A binder at this site on phosphoglycerate mutase from Pseudomonadota faces a mixed chemical problem: exposed strand backbone offers hydrogen bonds, nonpolar side chains offer surface to bury, and arginines lie among them. Our candidate is a 64-residue minibinder.

Target: MDSPLTSEGITQAQTLARRLSEMRFDLLVSSDLGRASATAAYIATETKLPVLLDARLRERNYGIFQGLTRPEAQAKFPEAYRRYSDEDVNFAIPGGESTQAAFERSLGCLEELAAQRAGQRILVVTHGGVLDGLYRHTTGLPHVGSRVFTMVNGSINGFSYECGVWRLDFWADVAHLDGKPLDDV

Starting binder: QIPPDRPPPPGVMEVFLLQFNAEFFDENGALITDLEEILRLLREGRYELYYDDDDDDFSRRYRR

Predicted starting complex, target first:
């Protein structure tokens, strides 16, 4: 194993799952990408929630940049990287998606759920780009440009939808961590 | 603050999104997606936390 697991990460995952099991949820919906579905499987087992997978909750497909660092992408694909750096919400990286397309599909998934599940609380396992997009959407920020809000690892983030309107209810809640967000490993 | 632990009001859907992901690998370094195998790895403490951050575009190495 070239990326060993840590005991601190395990404890935080268990603490998160215990906190979630003390909350009221009706359904878990997850990205079908392995890391999200693995997380969803663990949480579903601990909370006894039913699970649906939906590919629309995947992270943005970065096409030819997938798996590269920024310097590597810039060196290997300089013209595509220049276009990507222009922060054009409609630019689709070759083999991938634009910011606009990725957001539209994730929002479409969530609004489809809303049409079917008013009165319910849904637990969603997804990726940072989806959280970023919904945050920007609910707070009126552009879907391009530097992130002026923090994304907190290990956090729970709450939104609601009613009559065509999304609201941000709370952001970056880490009470299960005693206020200490998860560290990168 | 998290809302009180009550059902959402009529006509409202609430969603709680997690900023948390884990990857699971076998002894050969292959990614595991099977639920029973993942549960075994969790009990054995063998998983890697995967975080999104400001540099979360495409720059993630094939594994962290």
């Amino acid at each position: 194993m070239d990326s060993p697991l840590t005991s601190e990460g395990i404890t935080q995952a268990q603490t998160l799952a215990r906190r979630l099991s003390e909350m009221r949820f009706d359904l878990l919906v997850s990205s079908d990408l392995g890391r999200a579905s693995a997380t969803a499987a663990y949480i579903a087992t601990e909370t006894k929630l039913p699970v649906l997978l939906d590919a629309r909750l995947r992270e943005r497909n970065y096409g030819i940049f997938q798996g590269l660092t920024r310097p590597e992408a810039q060196a290997k694909f300089p013209e595509a990287y220049r276009r990507y750096s222009d922060e054009d919400v409609n630019f689709a990286i070759p083999g991938g998606e634009s910011t606009q397309a990725a957001f539209e599909r994730s929002l479409g998934c969530l609004e489809e759920l809303a049409a079917q599940r008013a009165g319910q609380r849904i637990l969603v396992v997804t990726h940072g780009g989806v959280l970023d997009g919904l945050y920007r959407h609910t707070t009126g920020l552009p879907h391009v440009g530097s992130r002026v809000f923090t994304m907190v690892n290990g956090s729970i983030n709450g939104f609601s939808y009613e009559c065509g309107v999304w609201r941000l209810d709370f952001w970056a809640d880490v009470a299960h961590l005693d206020g200490k967000p998860l560290d990168d490993v | 603050q998290i809302p009180p632990d009550r059902p959402p009001p009529p006509g409202v859907m609430e969603v709680f999104l997690l900023q948390f992901n884990a990857e699971f690998f076998d002894e050969n370094g292959a990614l595991i997606t099977d639920l029973e195998e993942i549960l075994r790895l969790l009990r054995e403490g063998r998983y890697e936390l995967y975080y999104d951050d400001d540099d979360d575009d495409f720059s993630r190495r094939y594994r962290r």

All structures and binding effects here come from calculation rather than experiment. Each design is built on, and compared with, the baseline, meaning the best binder so far. Residues belong to the binder unless marked as the target's.

## Design 1: F20I and D57N

Loop residue F20 packs against target A13, L16, T39, G154 and L182, while D57 grazes target R70. With both substitutions, the predicted hold is looser. The pose shifts, I20 retains only target T39, and N57 brushes target L68 and T69. Lost packing may contribute, but neither substitution is isolated.

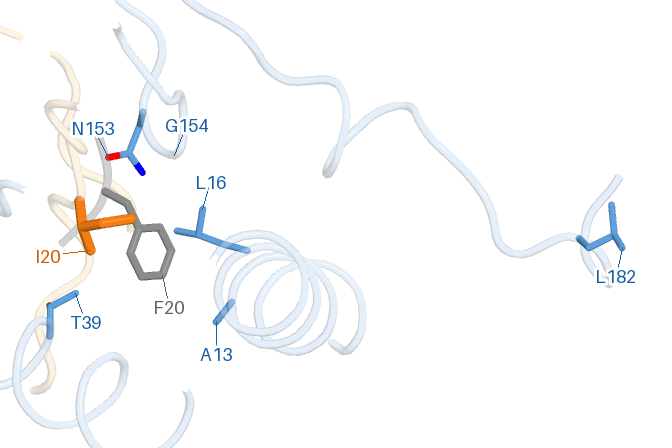
F20I beside target A13, L16, T39 and L182, with the old side chain gray, the new one orange and target residues blue. In every panel, a dashed line is a polar contact in that particular model; the text follows the consensus of the predictions, so the two can differ.

## Design 2: L42V

L42, in the helix, rests on target Y42. Upon L42V, the complex is predicted to form about as readily. Valine reaches the same tyrosine, so a shorter side chain seems sufficient. The baseline stays.

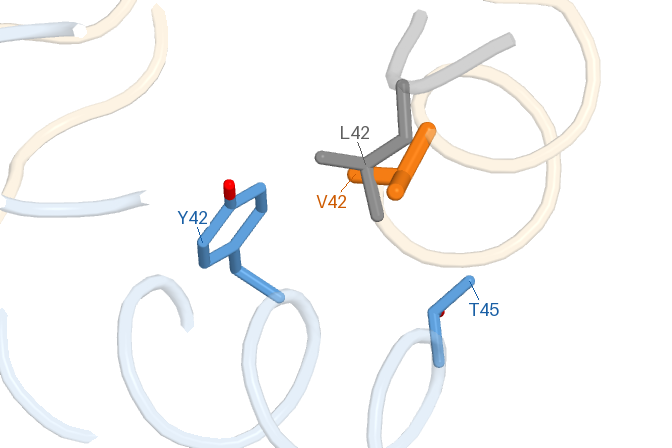
L42V near target Y42 and T45, with the old binder overlaid on the new pose.

## Design 3: E14G

In the first strand, E14 pairs its backbone with target Q120 and I122 and forms a salt bridge with target R121. The thing to know about E14G is that it greatly weakens the predicted interaction. No reliable binding arrangement emerges. Glycine removes the charge and favors strand geometry poorly; either could matter.

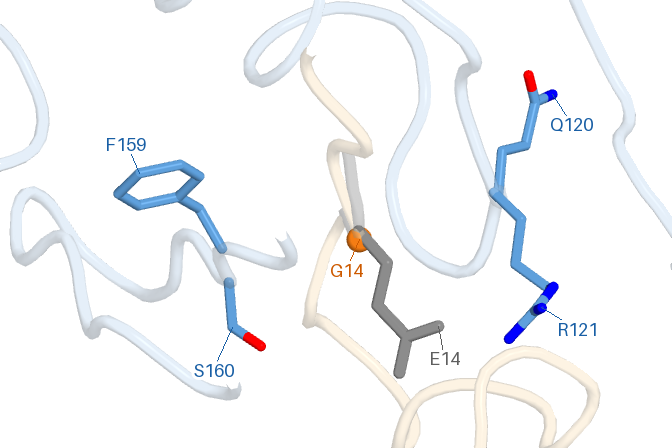
E14G near target Q120, R121, F159 and S160.

## Design 4: L17M and I38M

Strand residue L17 sits among target V124, T126, L131 and F159, and helix residue I38 touches target A38. The call for this pair: better predicted binding. M17 additionally reaches target L110 and L134, and M38 adds target A41. Longer, flexible side chains plausibly fill the space more completely, though the credit cannot be divided. Both enter the baseline.

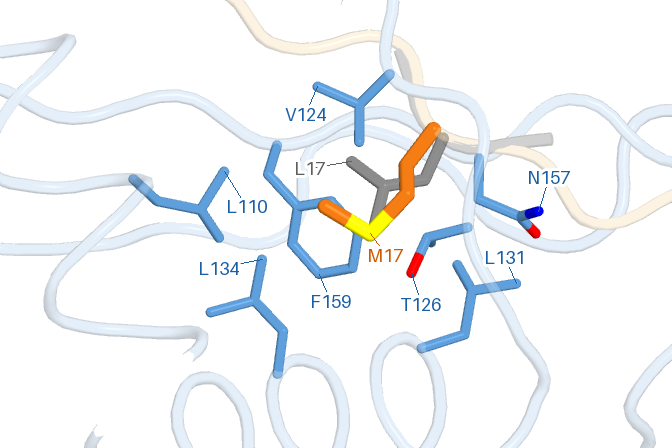
L17M among target L110, V124, L131, L134 and F159.

## Design 5: D5S and Y51F

Loop residue D5 bonds to the backbone of target R24 and forms a salt bridge with target R121. Y51, in the third strand, lies against target G9, I10 and A13. Taken together, D5S and Y51F appear to disfavor binding in the model. S5 loses those polar bonds, and the pose shifts, placing F51 against target Y62, F65 and Y84. Either change could be responsible.

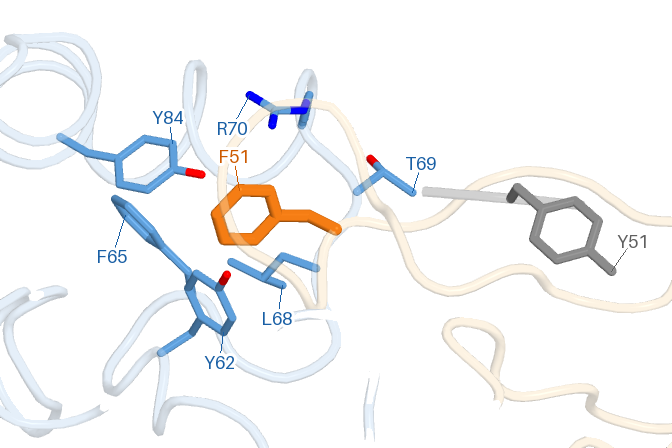
Y51F near target Y62, F65 and Y84, with the old binder overlaid on the new pose.

## Design 6: Y51F and R60E

Y51 again starts against target G9, I10 and A13, and loop residue R60 packs on target R35 despite their like charges. With both replaced, the predicted hold is looser. F51 loses target I10, and E60 merely skims target Q66 and G67, making no salt bridge with the arginine. Both Y51F designs suffer, which hints that the hydroxyl matters without isolating it.

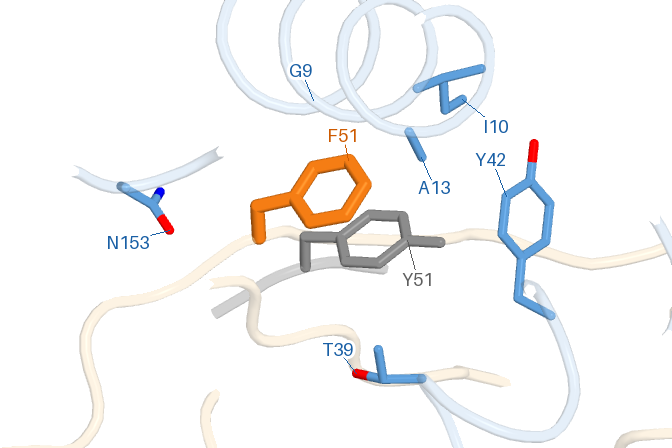
Y51F beside target G9, I10 and A13.

## Design 7: N21F

Loop residue N21 leans on target R35. Upon N21F, the complex is predicted to form less readily. The ring keeps that contact and adds target N153, so the contacts do not explain the decline. Perhaps this loop accommodates larger residues poorly.

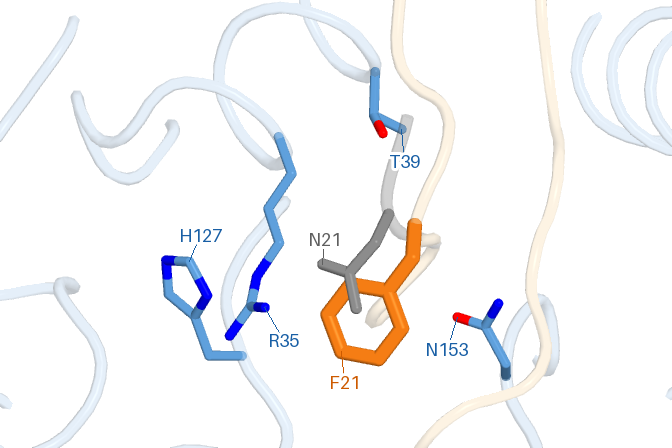
N21F near target R35 and N153.

## Design 8: F24Y

F24, in the second strand, makes only glancing contact with target A38. The thing to know about F24Y is that it weakens the predicted interaction. Tyrosine packs more fully on that alanine, but Q19 loses contact with target H127 and its hydrogen bond to target G128. The cost may therefore be indirect.

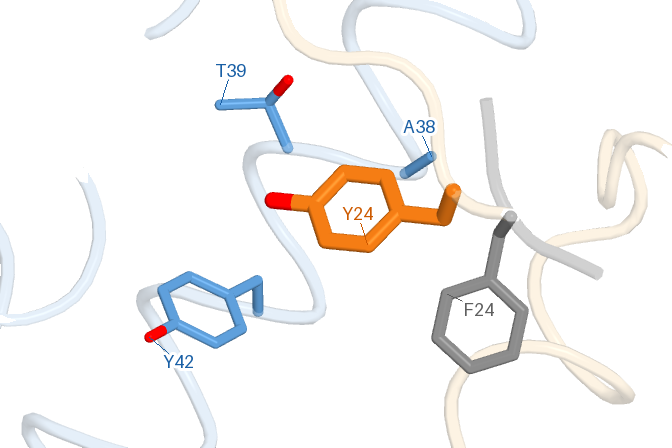
F24Y near target A38, T39 and Y42.

## Design 9: L35W and Y62A

Helix residue L35 contacts target A41, V51 and L53; the binder's Y62 has no lasting partner on the target. The call for this pair: worse predicted binding. W35 retains only target A41, M17 loses target L110 and L134, and A62 stays unengaged. Tryptophan may be too bulky, although an effect of Y62A remains possible.

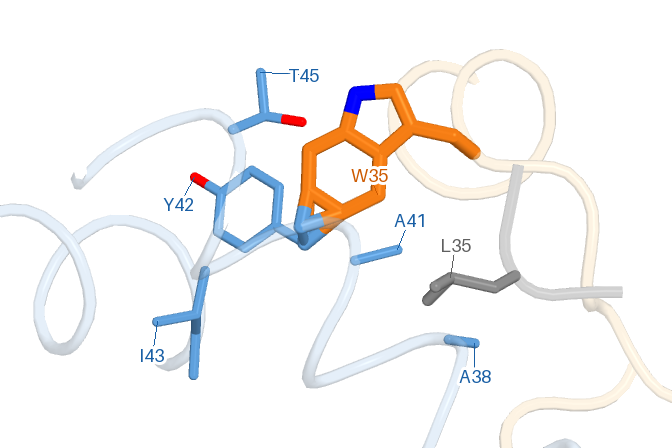
L35W near target A38, A41 and Y42, with the old binder overlaid on the new pose.

## Design 10: E14V and F58L

E14 pairs with the target's strand and bridges to target R121, while loop residue F58 nestles among target Y62, F65, L68, R70, A73 and Y84. Taken together, E14V and F58L appear strongly unfavorable to binding in the model, which finds no dependable pose. Valine suits strands, so the lost salt bridge is a plausible link to design 3, though F58L may also contribute.

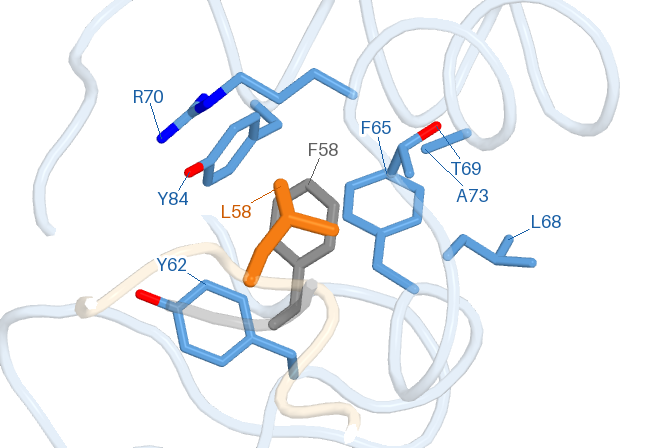
F58L among target Y62, F65, R70 and Y84.

## Design 11: L42I and R60V

L42 now lies against target A41, Y42 and T45, and R60 against target R35. With both substitutions, the predicted hold is looser. I42 keeps leucine's partners, whereas V60 only brushes target G67. Since position 42 tolerated valine earlier, suspicion falls on losing R60, as also happens in design 6.

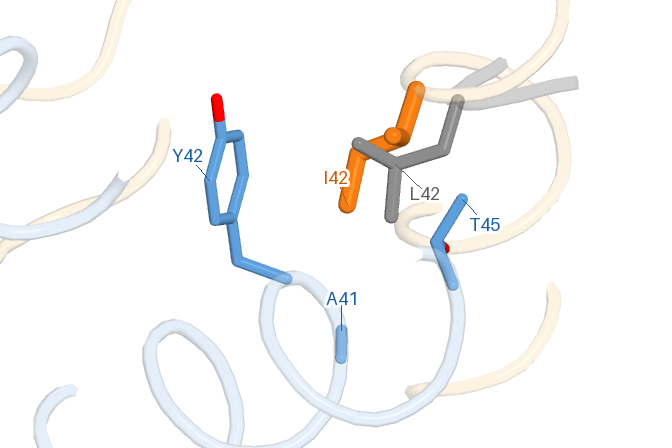
L42I beside target A41, Y42 and T45.

## Design 12: F20N

In this baseline, F20 touches target Q12, A13, L16, T39, N153 and G154. Upon F20N, the complex is predicted to form about as readily. Asparagine keeps much of the packing and hydrogen-bonds to target Q12, perhaps offsetting the lost ring. Aromaticity seems dispensable here, but the baseline keeps F20.

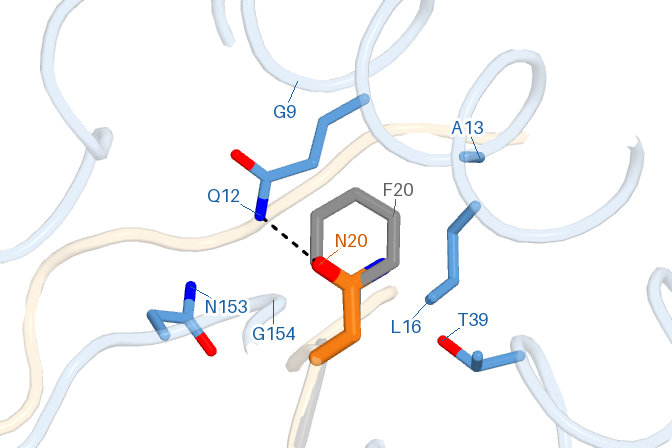
F20N near target Q12, L16, T39 and G154.

## Design 13: M13F

Strand residue M13 packs against target L113, A114, R117 and I122, and pairs its backbone with target Y161. The thing to know about M13F is that it strengthens the predicted interaction. The ring preserves these contacts and adds packing on target Y161 and W166, probably filling this partly aromatic pocket better. F13 joins the baseline.

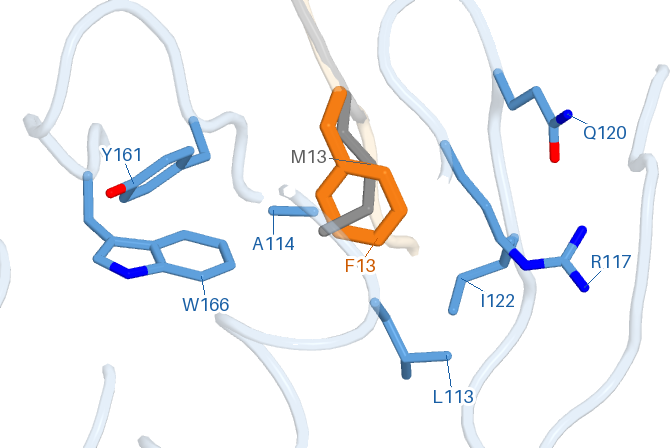
M13F among target L113, I122, Y161 and W166.

## Design 14: P4I and N21Q

Loop residue P4 touches target M23 and bonds through its backbone to target R24; N21 rests on target R35. The call for this pair: much worse predicted binding. Yet I4 adds a backbone bond to target R121, and Q21 hydrogen-bonds to target R35, T126 and H127. Meanwhile, L18 loses its backbone pairing with target T126. A larger residue at 21 may disturb its neighbors, or losing proline's rigidity may be costly.

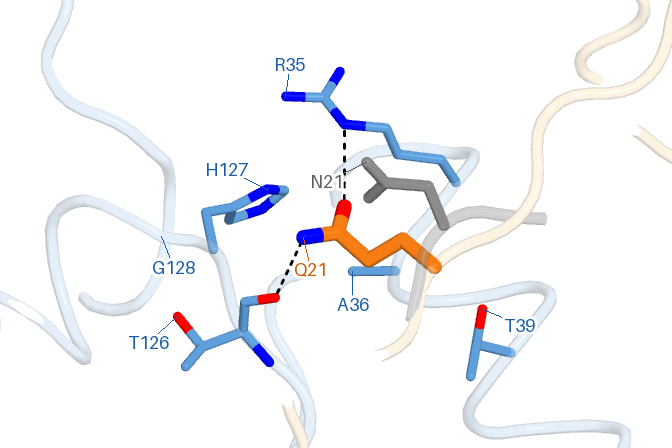
N21Q near target R35, T126 and H127.

## Design 15: F13Y and E48V

F13 occupies the pocket between target L113, I122, Y161 and W166, while strand residue E48 has no persistent target contact. Taken together, F13Y and E48V appear to disfavor binding in the model. Y13 keeps the same partners, V48 grazes target T6, and V15 loses its packing on target F159. Burying a hydroxyl could be costly, but the contacts do not settle the cause.

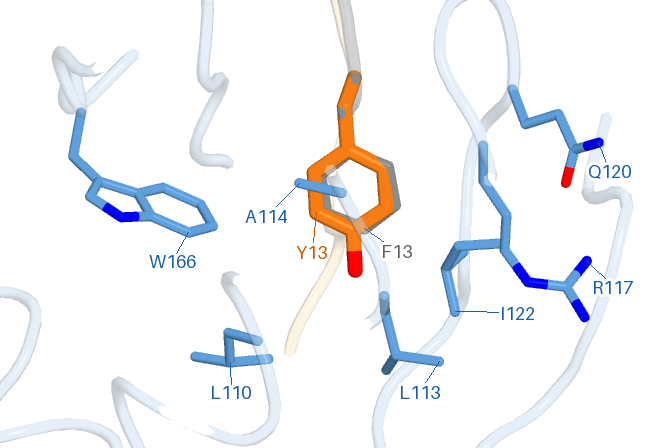
F13Y among target L113, I122 and W166.

## Design 16: R6Q and A22L

Loop residue R6 and second-strand residue A22 form backbone hydrogen bonds with target R121 and R35, respectively. With both substitutions, the predicted hold is tighter. Those bonds persist, and L22 adds packing on target A38 and T39. Covering more of that helix may help, as may removing positive charge near target R121. Both are carried forward.

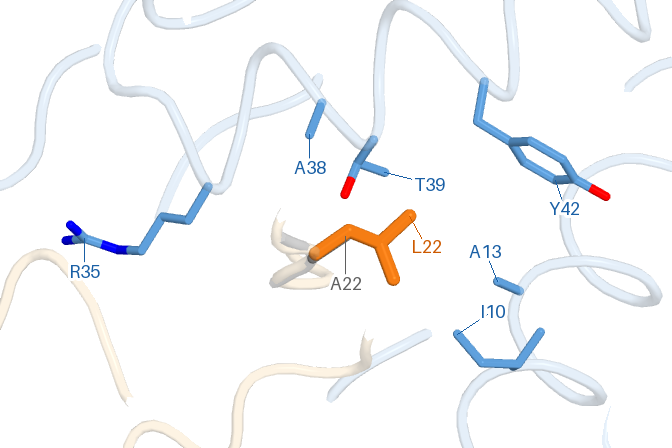
A22L near target R35, A38 and T39.

## What the target asks for

Design 16 is the best overall. It carries R6Q, M13F, L17M, A22L and I38M, and is predicted to bind far better than the start, with a confidently modelled interface.

Final binder: QIPPDQPPPPGVFEVFMLQFNLEFFDENGALITDLEEMLRLLREGRYELYYDDDDDDFSRRYRR

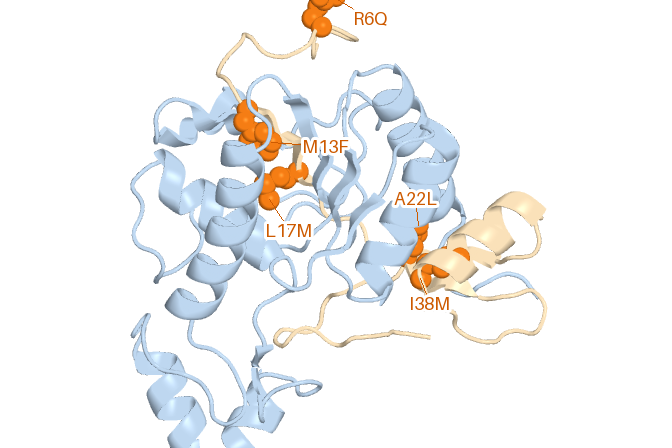
The final complex, with the target pale blue, the binder pale orange and side chains changed from the start as orange spheres.

The predictions favor a central strand, residues 13 to 18, that pairs its backbone with the target and buries nonpolar side chains. Phenylalanine suits position 13, V15 and F16 continue the packing, and methionine at 17 features in an improved pair. Glutamate at 14, facing target R121, appears especially important.

Against the target's helix from R35 to T45, the predictions favor aliphatic side chains such as L22, L35, M38 and L42, while F58 covers a separate aromatic patch. Position 42 tolerates valine, and position 20 asparagine.

They argue against replacing E14, enlarging N21 or adding a hydroxyl at 24. Paired substitutions suggest, less firmly, keeping D5, Y51 and R60 and avoiding tryptophan at 35 and tyrosine at 13. Extra contacts alone do not ensure better predicted binding, particularly when existing backbone bonds are lost.